A binder for this site on a bacterial peroxiredoxin has to cover a patch of alanine and leucine side chains while accommodating the lysines, histidines and arginine around it. Nonpolar surface is favorable to bury, but polar groups that lose their water need new partners.

Target sequence: MVTINDRNKTEKDALVILVSTDKHLDHVINLTAAAWVKGKQVSLFFTGRGVLLTVDPRFRQLAGKADLNICDASFRANGLHGREGEVPGVTIDDFVTQAKNARMLTDGTRHLVF

Starting minibinder, 65 residues in three helices: SNLFDRAFRLFRDEVGFSDEEAAAVATSVVAVARDQAGGIDDDNDPAVRASFRSLMRRLLDFRLN

Folding the sequences together gives this model.
């Protein structure tokens, strides 16, 4: 019997969204929720000005529904250094290097940029 | 809008979303397509249509696997 968790763990079916602007949090939430309902794995990468969304009160709606990755360099560059503990649904391990961000974009053949 | 109707039907009929889910996703795709085209509200504008098609292709590819 295939469970929803089994489908959510298949990397080939992952919806990957690079969130590089601060304009689309509601749409990221809508797409993540829709993918979650269909049992699709979602990986979100917040970089550039997109890291500003990680401290928006609505961000918590993503917790538990997606693999959350936050570019550490972008977070600091946008004046958020020291506020890592304010981000709902993430741990310090979710603040990733530029190398991991670049690798996911190179390995992902189908991703969205928001 | 015409783009909304196309996205809605594809998400509902080919991806299998409920009406509510399909409407939410279709709304978001059109909104992002308009913004990526430079804030153009005309769904017949070539830039909006191009952005819409790119977003839809990527989303349907993830759903079809």
């Amino acid at each position: 019997m295939v469970t929803i968790n089994d489908r959510n763990k298949t990397e080939k079916d992952a919806l990957v969204i690079l969130v590089s602007t601060d304009k689309h949090l509601d749409h990221v939430i809508n797409l993540t929720a829709a993918a979650w309902v269909k049992g699709k794995q979602v990986s979100l990468f917040f970089t550039g000005r997109g890291v500003l969304l990680t401290v928006d009160p609505r961000f918590r709606q993503l917790a538990g529904k997606a693999d959350l990755n936050i570019c550490d360099a972008s977070f600091r560059a946008n004046g958020l250094h020291g506020r890592e503990g304010e981000v709902p649904g993430v741990t310090i391990d979710d603040f990733v290097t530029q190398a991991k961000n670049a690798r996911m974009l190179t390995d992902g053949t189908r991703h969205l940029v928001f | 809008s015409n783009l909304f109707d196309r996205a809605f039907r594809l998400f509902r009929d080919e991806v299998g979303f409920s009406d509510e889910e399909a409407a939410a996703v279709a709304t978001s795709v059109v909104a992002v397509a308009r913004d990526q085209a430079g804030g153009i509200d005309d769904d017949n504008d070539p830039a909006v249509r191009a952005s819409f098609r790119s977003l839809m292709r990527r989303l349907l590819d993830f759903r079809l696997n």

All structures and effects on binding described here are computed estimates, untested by experiment. Each mutant is made from the incumbent, the best design so far, and compared with it. Replaced residues always belong to the binder.

## Mutant 1: positions 31 and 65

The replacements are alanine 31 to histidine and asparagine 65 to tyrosine. Ala31, in helix 2, rests on target His27, while the terminal Asn65 grazes target Asp13 and Lys40. Predicted binding after these replacements is weaker, and the starting design stays. The mutant cannot be placed reliably. Histidine may crowd target His27, though either change could be responsible.

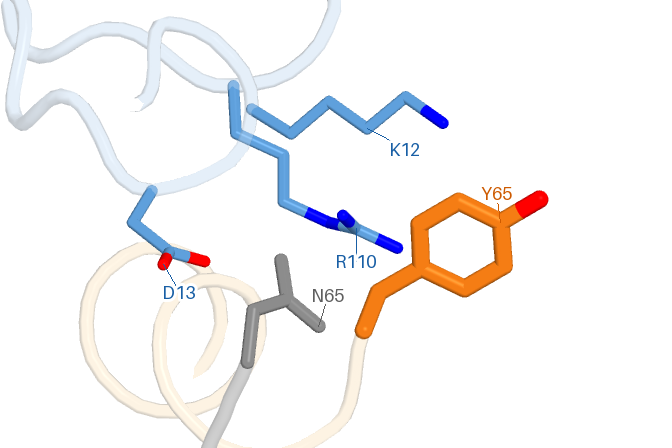
Asparagine 65 to tyrosine, overlaid on the incumbent's pose near target Lys12, Asp13 and Arg110, with the old side chain gray, the new one orange and target residues blue. Each close-up shows one of several predicted models, with close polar atoms joined by dashes; only those that persist from model to model count as bonds in the text.

## Mutant 2: positions 17, 61 and 62

This mutant combines phenylalanine 17 to tryptophan, aspartate 61 to glutamine and phenylalanine 62 to glutamate. Loop residue Phe17 lies against target Ala34 and Lys38. In helix 3, Asp61 skims target Arg110, and Phe62 covers target Ala14, Leu15 and Arg110. According to the prediction, the combination makes the binder worse at holding the target. No dependable pose emerges, and putting a charge against nonpolar side chains is one plausible cost.

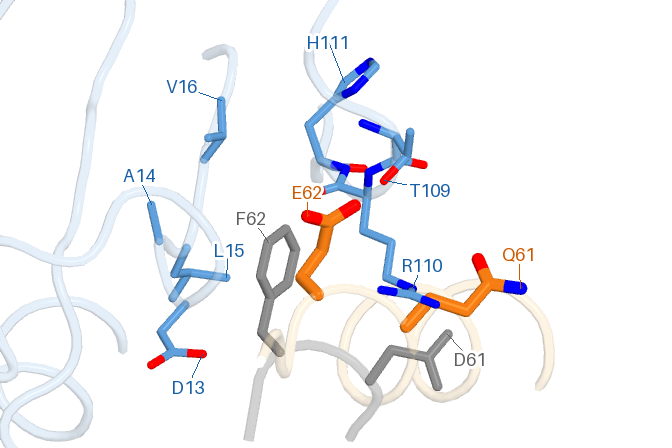
Phenylalanine 62 to glutamate and aspartate 61 to glutamine, overlaid on the incumbent's pose near target Ala14, Leu15 and Arg110.

## Mutant 3: positions 59, 63 and 65

In helix 3, Leu59 meets target Leu31 and Arg63 has a backbone hydrogen bond with target Lys40, while Asn65 beyond them is peripheral. Leucine 59 to alanine, arginine 63 to lysine and asparagine 65 to aspartate: a worse predicted binder. Its placement is uncertain, but alanine may be too short to cover target Leu31.

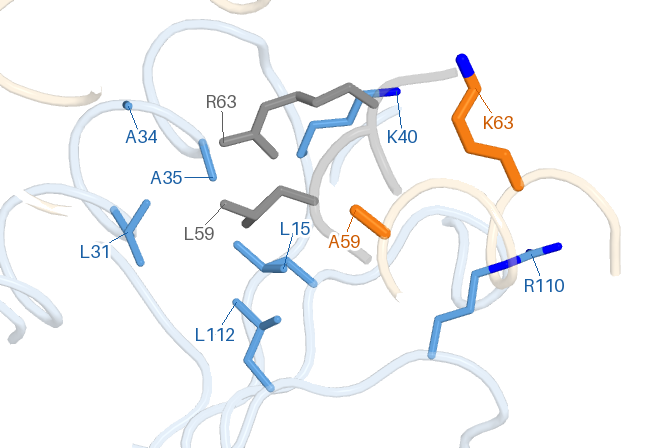
Arginine 63 to lysine and leucine 59 to alanine, overlaid on the incumbent's pose near target Leu31 and Lys40.

## Mutant 4: positions 24, 62 and 63

Alanine 24 to leucine alters a helix 2 residue that brushes target Asn30. With it come phenylalanine 62 to valine, at target Ala14, Leu15 and Arg110, and arginine 63 to alanine, at target Lys40. The set appears to impair modeled binding. No pose is convincing, possibly because valine cannot fill the space the ring leaves.

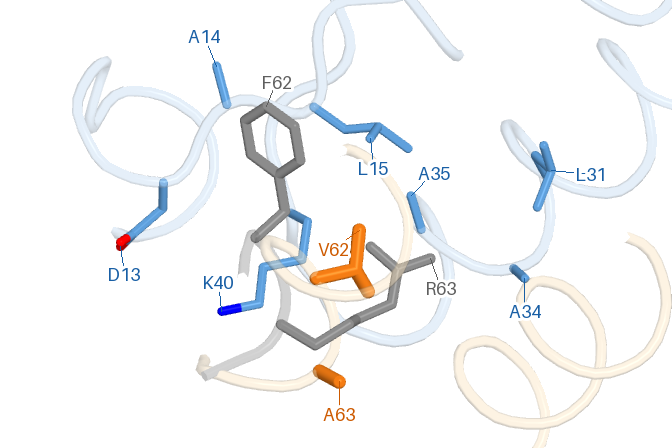
Phenylalanine 62 to valine and arginine 63 to alanine, overlaid on the incumbent's pose near target Ala14, Leu15 and Lys40.

## Mutant 5: positions 15 and 31

Val15, in helix 1, has a backbone hydrogen bond with target Lys38, and Ala31 sits against target His27. For valine 15 to leucine with alanine 31 to serine, the predicted call is worse, leaving the starting design as incumbent. There are no trustworthy contacts to explain the cost of these modest changes.

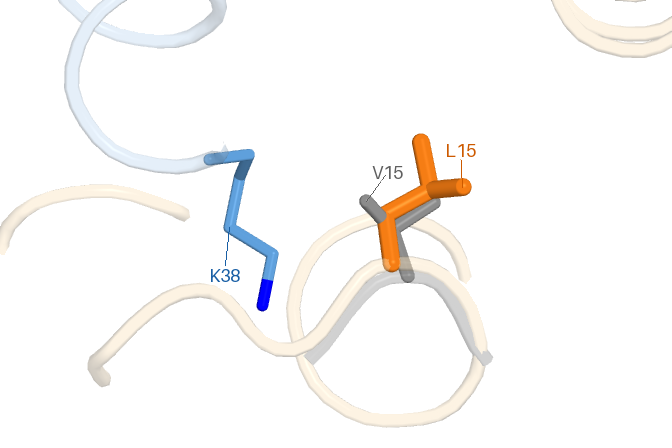
Valine 15 to leucine, overlaid on the incumbent's pose near target Lys38.

## Mutant 6: positions 21 and 58

The replacements are glutamate 21 to threonine in helix 2 and arginine 58 to threonine in helix 3. Glu21 hardly reaches target Val37, while Arg58 lies on target Leu112 and hydrogen-bonds to the backbone of target His111. Predicted binding after the pair is far stronger, and this becomes the incumbent.

Thr21 settles against target Ala34, Thr58 keeps the Leu112 contact without the hydrogen bond, and binder Phe62 gains a backbone hydrogen bond with target Lys40. Shorter side chains may let the helices seat more closely, though neither replacement is tested alone.

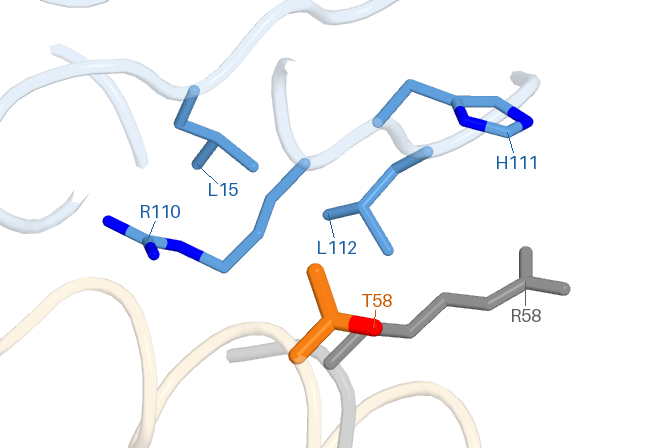
Arginine 58 to threonine, near target Arg110, His111 and Leu112.

## Mutant 7: positions 17 and 61

Phenylalanine 17 to arginine replaces the ring on target Ala34 and Lys38, and aspartate 61 to glutamate lengthens an acid now resting on target Arg110. According to the prediction, the binder is better at holding the target, and both replacements carry forward.

Arg17 finds no lasting partner, and Glu61 only skims Arg110. Binder Ala24 gains packing and a backbone hydrogen bond with target Asn30, and Phe62 reaches target Gln41, but Val15 loses its bond to target Lys38 and Leu59 loosens from target Leu31. The benefit may be indirect, as the contacts do not clearly explain it.

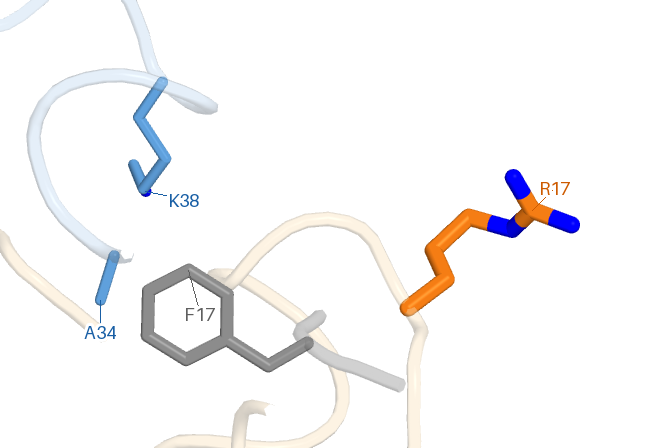
Phenylalanine 17 to arginine, near target Ala34 and Lys38.

## Mutant 8: positions 61 and 62

Glu61 grazes target Arg110, whereas Phe62 now nestles among target Asp13, Ala14, Leu15, Ala35, Lys40, Gln41, Val42 and Arg110. Glutamate 61 to tryptophan with phenylalanine 62 to valine: a far worse predicted binder. The pose is unreliable. Valine probably underfills this pocket, although the bulky tryptophan may contribute.

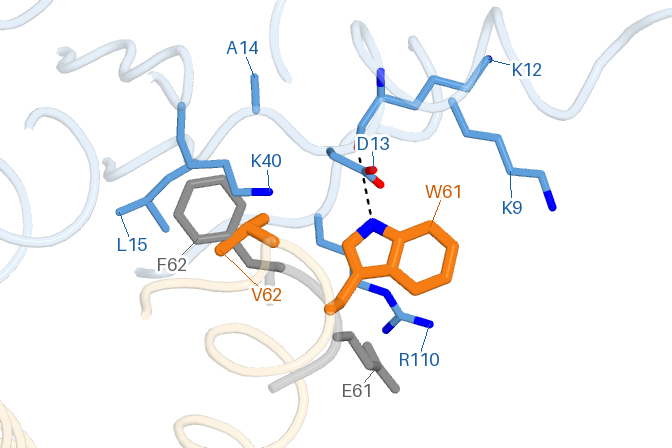
Phenylalanine 62 to valine and glutamate 61 to tryptophan, near target Leu15, Lys40 and Arg110.

## Mutant 9: positions 35, 62 and 63

This mutant carries aspartate 35 to tyrosine, phenylalanine 62 to tyrosine and arginine 63 to aspartate. Asp35, in helix 2, forms a salt bridge with target Lys23 and a hydrogen bond with target His24. Phe62 fills its pocket, and Arg63 brushes target Lys38 and Lys40. The trio appears to impair modeled binding severely. No credible pose remains, and either the missing salt bridge or a buried hydroxyl could contribute.

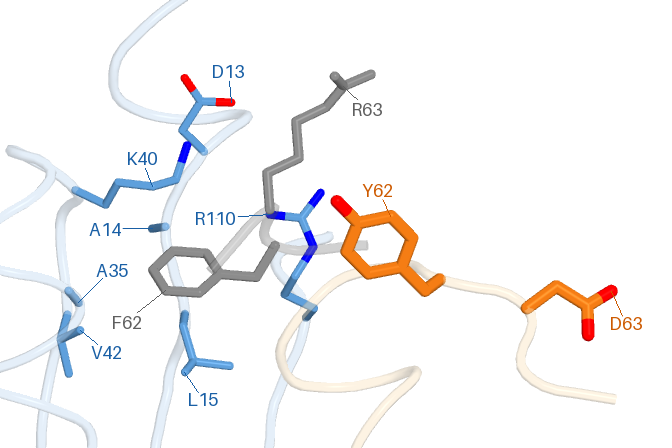
Phenylalanine 62 to tyrosine and arginine 63 to aspartate, overlaid on the incumbent's pose near target Leu15, Lys40 and Val42.

## Mutant 10: positions 61 and 63

Glu61 lightly touches target Arg110, as Arg63 does target Lys38 and Lys40. For glutamate 61 to aspartate with arginine 63 to phenylalanine, the predicted call is no real difference, so the incumbent stays.

Asp61 forms a salt bridge with Arg110, Phe63 covers target Ala34 and Ala35, and binder Val15 and Leu59 regain their contacts. However, binder Leu64 leaves those same alanines and Asn65 loses a backbone hydrogen bond with target Lys38, so gains and losses may cancel.

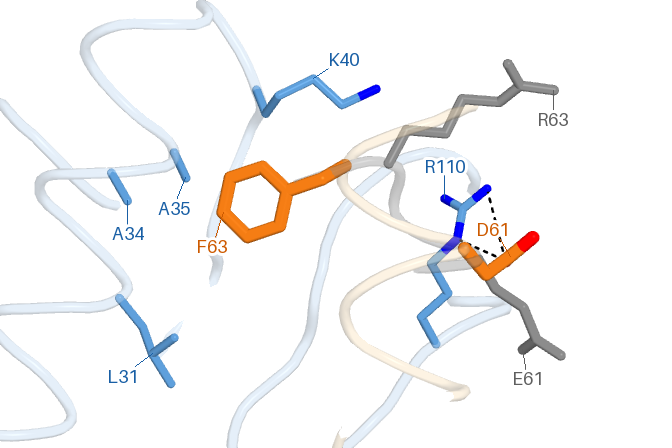
Arginine 63 to phenylalanine and glutamate 61 to aspartate, near target Ala34, Ala35 and Arg110.

## Mutant 11: positions 55 and 63

Leucine 55 to methionine changes a helix 3 contact with target Leu112, and arginine 63 to phenylalanine changes the residue skirting target Lys38 and Lys40. Predicted binding afterward is about the same, and neither is kept. Met55 still meets Leu112, while Phe63 lies on target Ala34, Ala35 and Lys38. Binder Leu64 again gives up the alanines, suggesting an exchange of similar contacts.

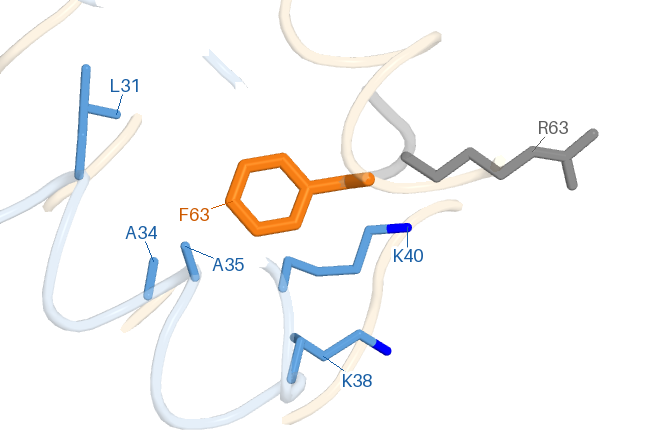
Arginine 63 to phenylalanine, near target Ala34, Ala35 and Lys38.

## Mutant 12: positions 59 and 62

Leucine 59 to alanine trims a residue loosely touching target Leu15, Leu31 and Leu112, and phenylalanine 62 to serine replaces the ring in the pocket. According to the prediction, these make the binder far worse at holding the target. It has no well-defined placement, plausibly because helix 3 loses so much nonpolar surface.

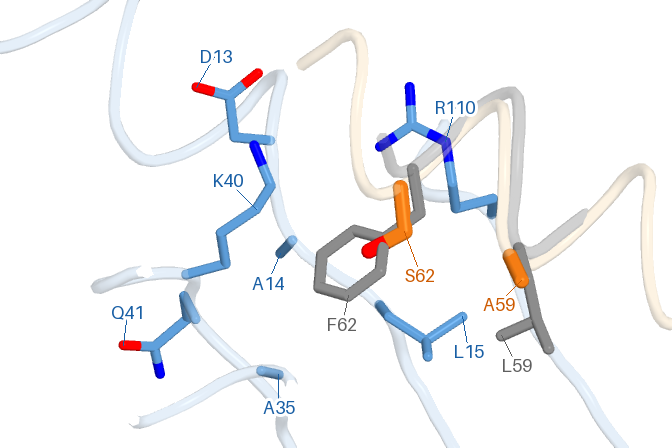
Phenylalanine 62 to serine and leucine 59 to alanine, overlaid on the incumbent's pose near target Leu15, Ala35 and Lys40.

## Mutant 13: positions 24 and 63

Ala24 has packing and a backbone hydrogen bond with target Asn30, and Arg63 grazes target Lys38 and Lys40. Alanine 24 to glycine with arginine 63 to phenylalanine: a worse predicted binder. Gly24 scarcely reaches Asn30, while Phe63 again takes over from binder Leu64. Since Phe63 is tolerated in mutants 10 and 11, suspicion falls on glycine, which tends to destabilize helices.

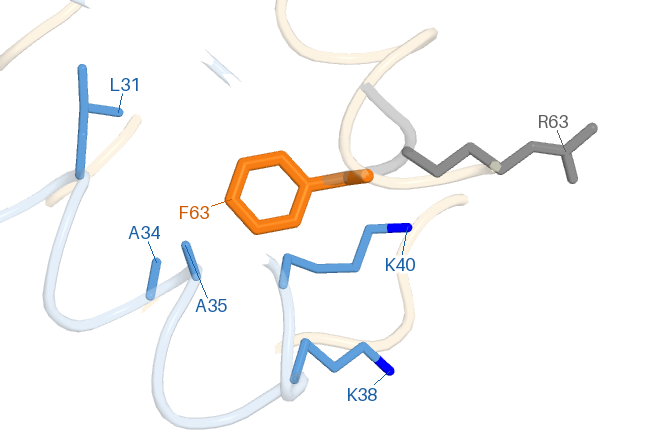
Arginine 63 to phenylalanine, near target Leu31, Ala34, Ala35 and Lys38.

## Mutant 14: positions 58 and 64

Threonine 58 to aspartate alters the contact with target Leu112, and leucine 64 to valine shortens the helix 3 residue on target Ala34 and Ala35. The pair appears to impair modeled binding greatly.

The binder shifts. Asp58 forms a salt bridge with target Arg110 and a backbone hydrogen bond with target Lys40, while Val64 merely brushes target Asn5. Binder Thr21, Ala24 and Val25 lose their packing, so the new charge pair may come at the expense of helix 2.

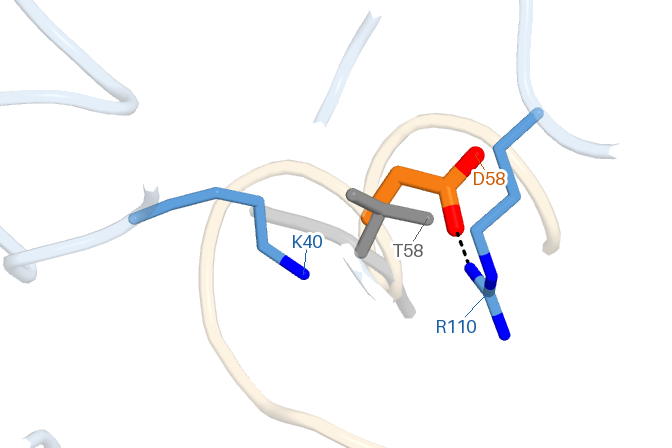
Threonine 58 to aspartate near target Lys40 and Arg110, with the incumbent overlaid on the new pose.

## Mutant 15: positions 28 and 36

In helix 2, Ser28 hydrogen-bonds to target His27 and Asn30, and Gln36 to the backbone of target Val113. For serine 28 to glutamine with glutamine 36 to isoleucine, the predicted call is far worse. No reliable pose results. Glutamine may be too long for serine's place, and isoleucine's side chain cannot hydrogen-bond.

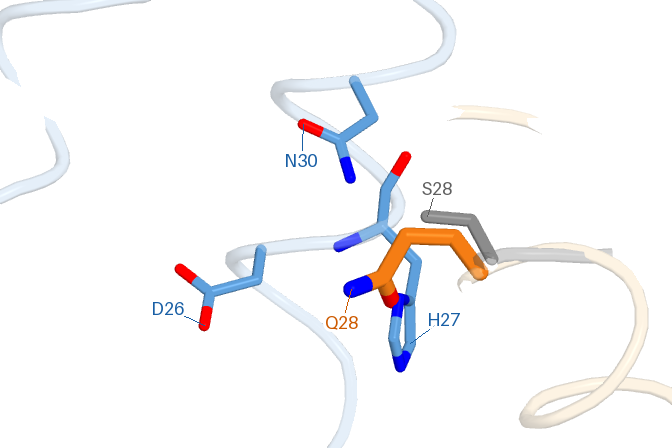
Serine 28 to glutamine, overlaid on the incumbent's pose near target Asp26, His27 and Asn30.

## Mutant 16: positions 17, 55 and 63

Arginine 17 to phenylalanine joins leucine 55 to methionine and arginine 63 to phenylalanine. Arg17 has no stable target partner, Leu55 rests on target Leu112, and Arg63 skims target Lys38 and Lys40. Predicted binding after the three is stronger, and all carry forward.

Phe17 covers target Ala34 and Lys38, Met55 holds Leu112, and Phe63 takes target Ala34 and Ala35 from binder Leu64. Binder Val15 and Leu59 recover their contacts. Only position 17 differs from mutant 11, so Phe17 earns the credit here, perhaps by enclosing Ala34 together with Phe63. Mutant 7 improves while losing Phe17, so its value probably depends on its neighbors.

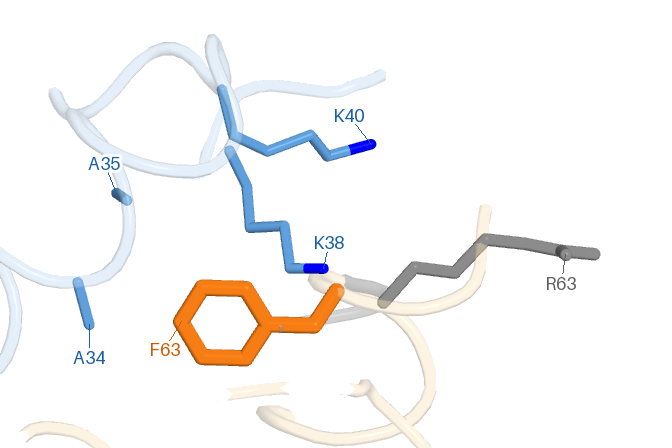
Arginine 63 to phenylalanine, near target Ala34, Ala35, Lys38 and Lys40.

## Mutant 17: positions 24 and 61

Alanine 24 to glycine removes the methyl against target Asn30, and glutamate 61 to aspartate shortens the acid grazing target Arg110. According to the prediction, the binder is scarcely better or worse at holding the target, and the incumbent stays. Gly24 retains the backbone hydrogen bond, unlike in mutant 13, and Asp61 forms a salt bridge with Arg110. Either may explain why glycine is tolerated here.

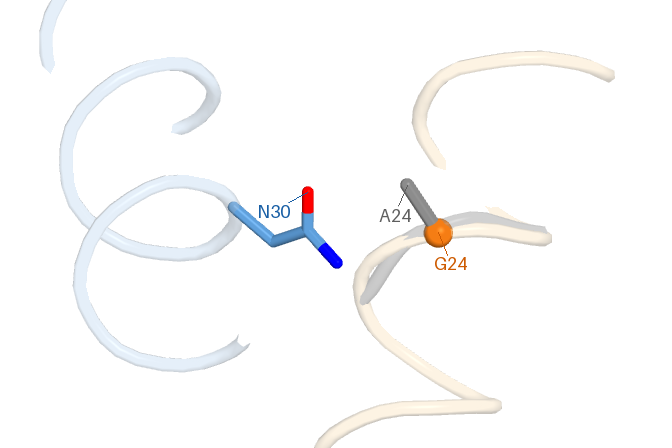
Alanine 24 to glycine, near target Asn30.

## What the predictions favor

Mutant 16 is the best design, with a confidently modeled interface and far better predicted binding than the start. It differs from the start by Thr21, Met55, Thr58, Glu61 and Phe63.

Final sequence: SNLFDRAFRLFRDEVGFSDETAAAVATSVVAVARDQAGGIDDDNDPAVRASFRSMMRTLLEFFLN

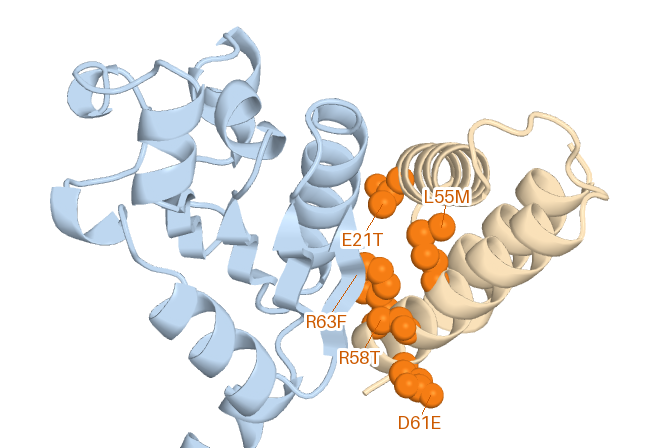
The final complex, with the target pale blue, the binder pale orange and side chains that differ from the start as orange spheres.

The predictions favor a largely nonpolar face on helix 3. Phe62 occupies the pocket around target Leu15, and every mutant replacing it fares worse, although each has other changes too. Met55, Thr58 and Leu59 cover target Leu112, with leucine apparently also acceptable at 55. Phe17, Thr21 and Phe63 gather around target Ala34. The threonines at 21 and 58 together bring the largest predicted gain, and either acid appears acceptable at 61.

Along helix 2, the predictions favor small residues at 24 and 31 and matched polar partners: Ser28 for target His27 and Asn30, Asp35 for target Lys23 and His24, and Gln36 for the backbone of target Val113. Judging from combined replacements, they argue against disturbing these partners, making 62 smaller or more polar, trimming 59, or placing an acid at 58, even when it gains a salt bridge.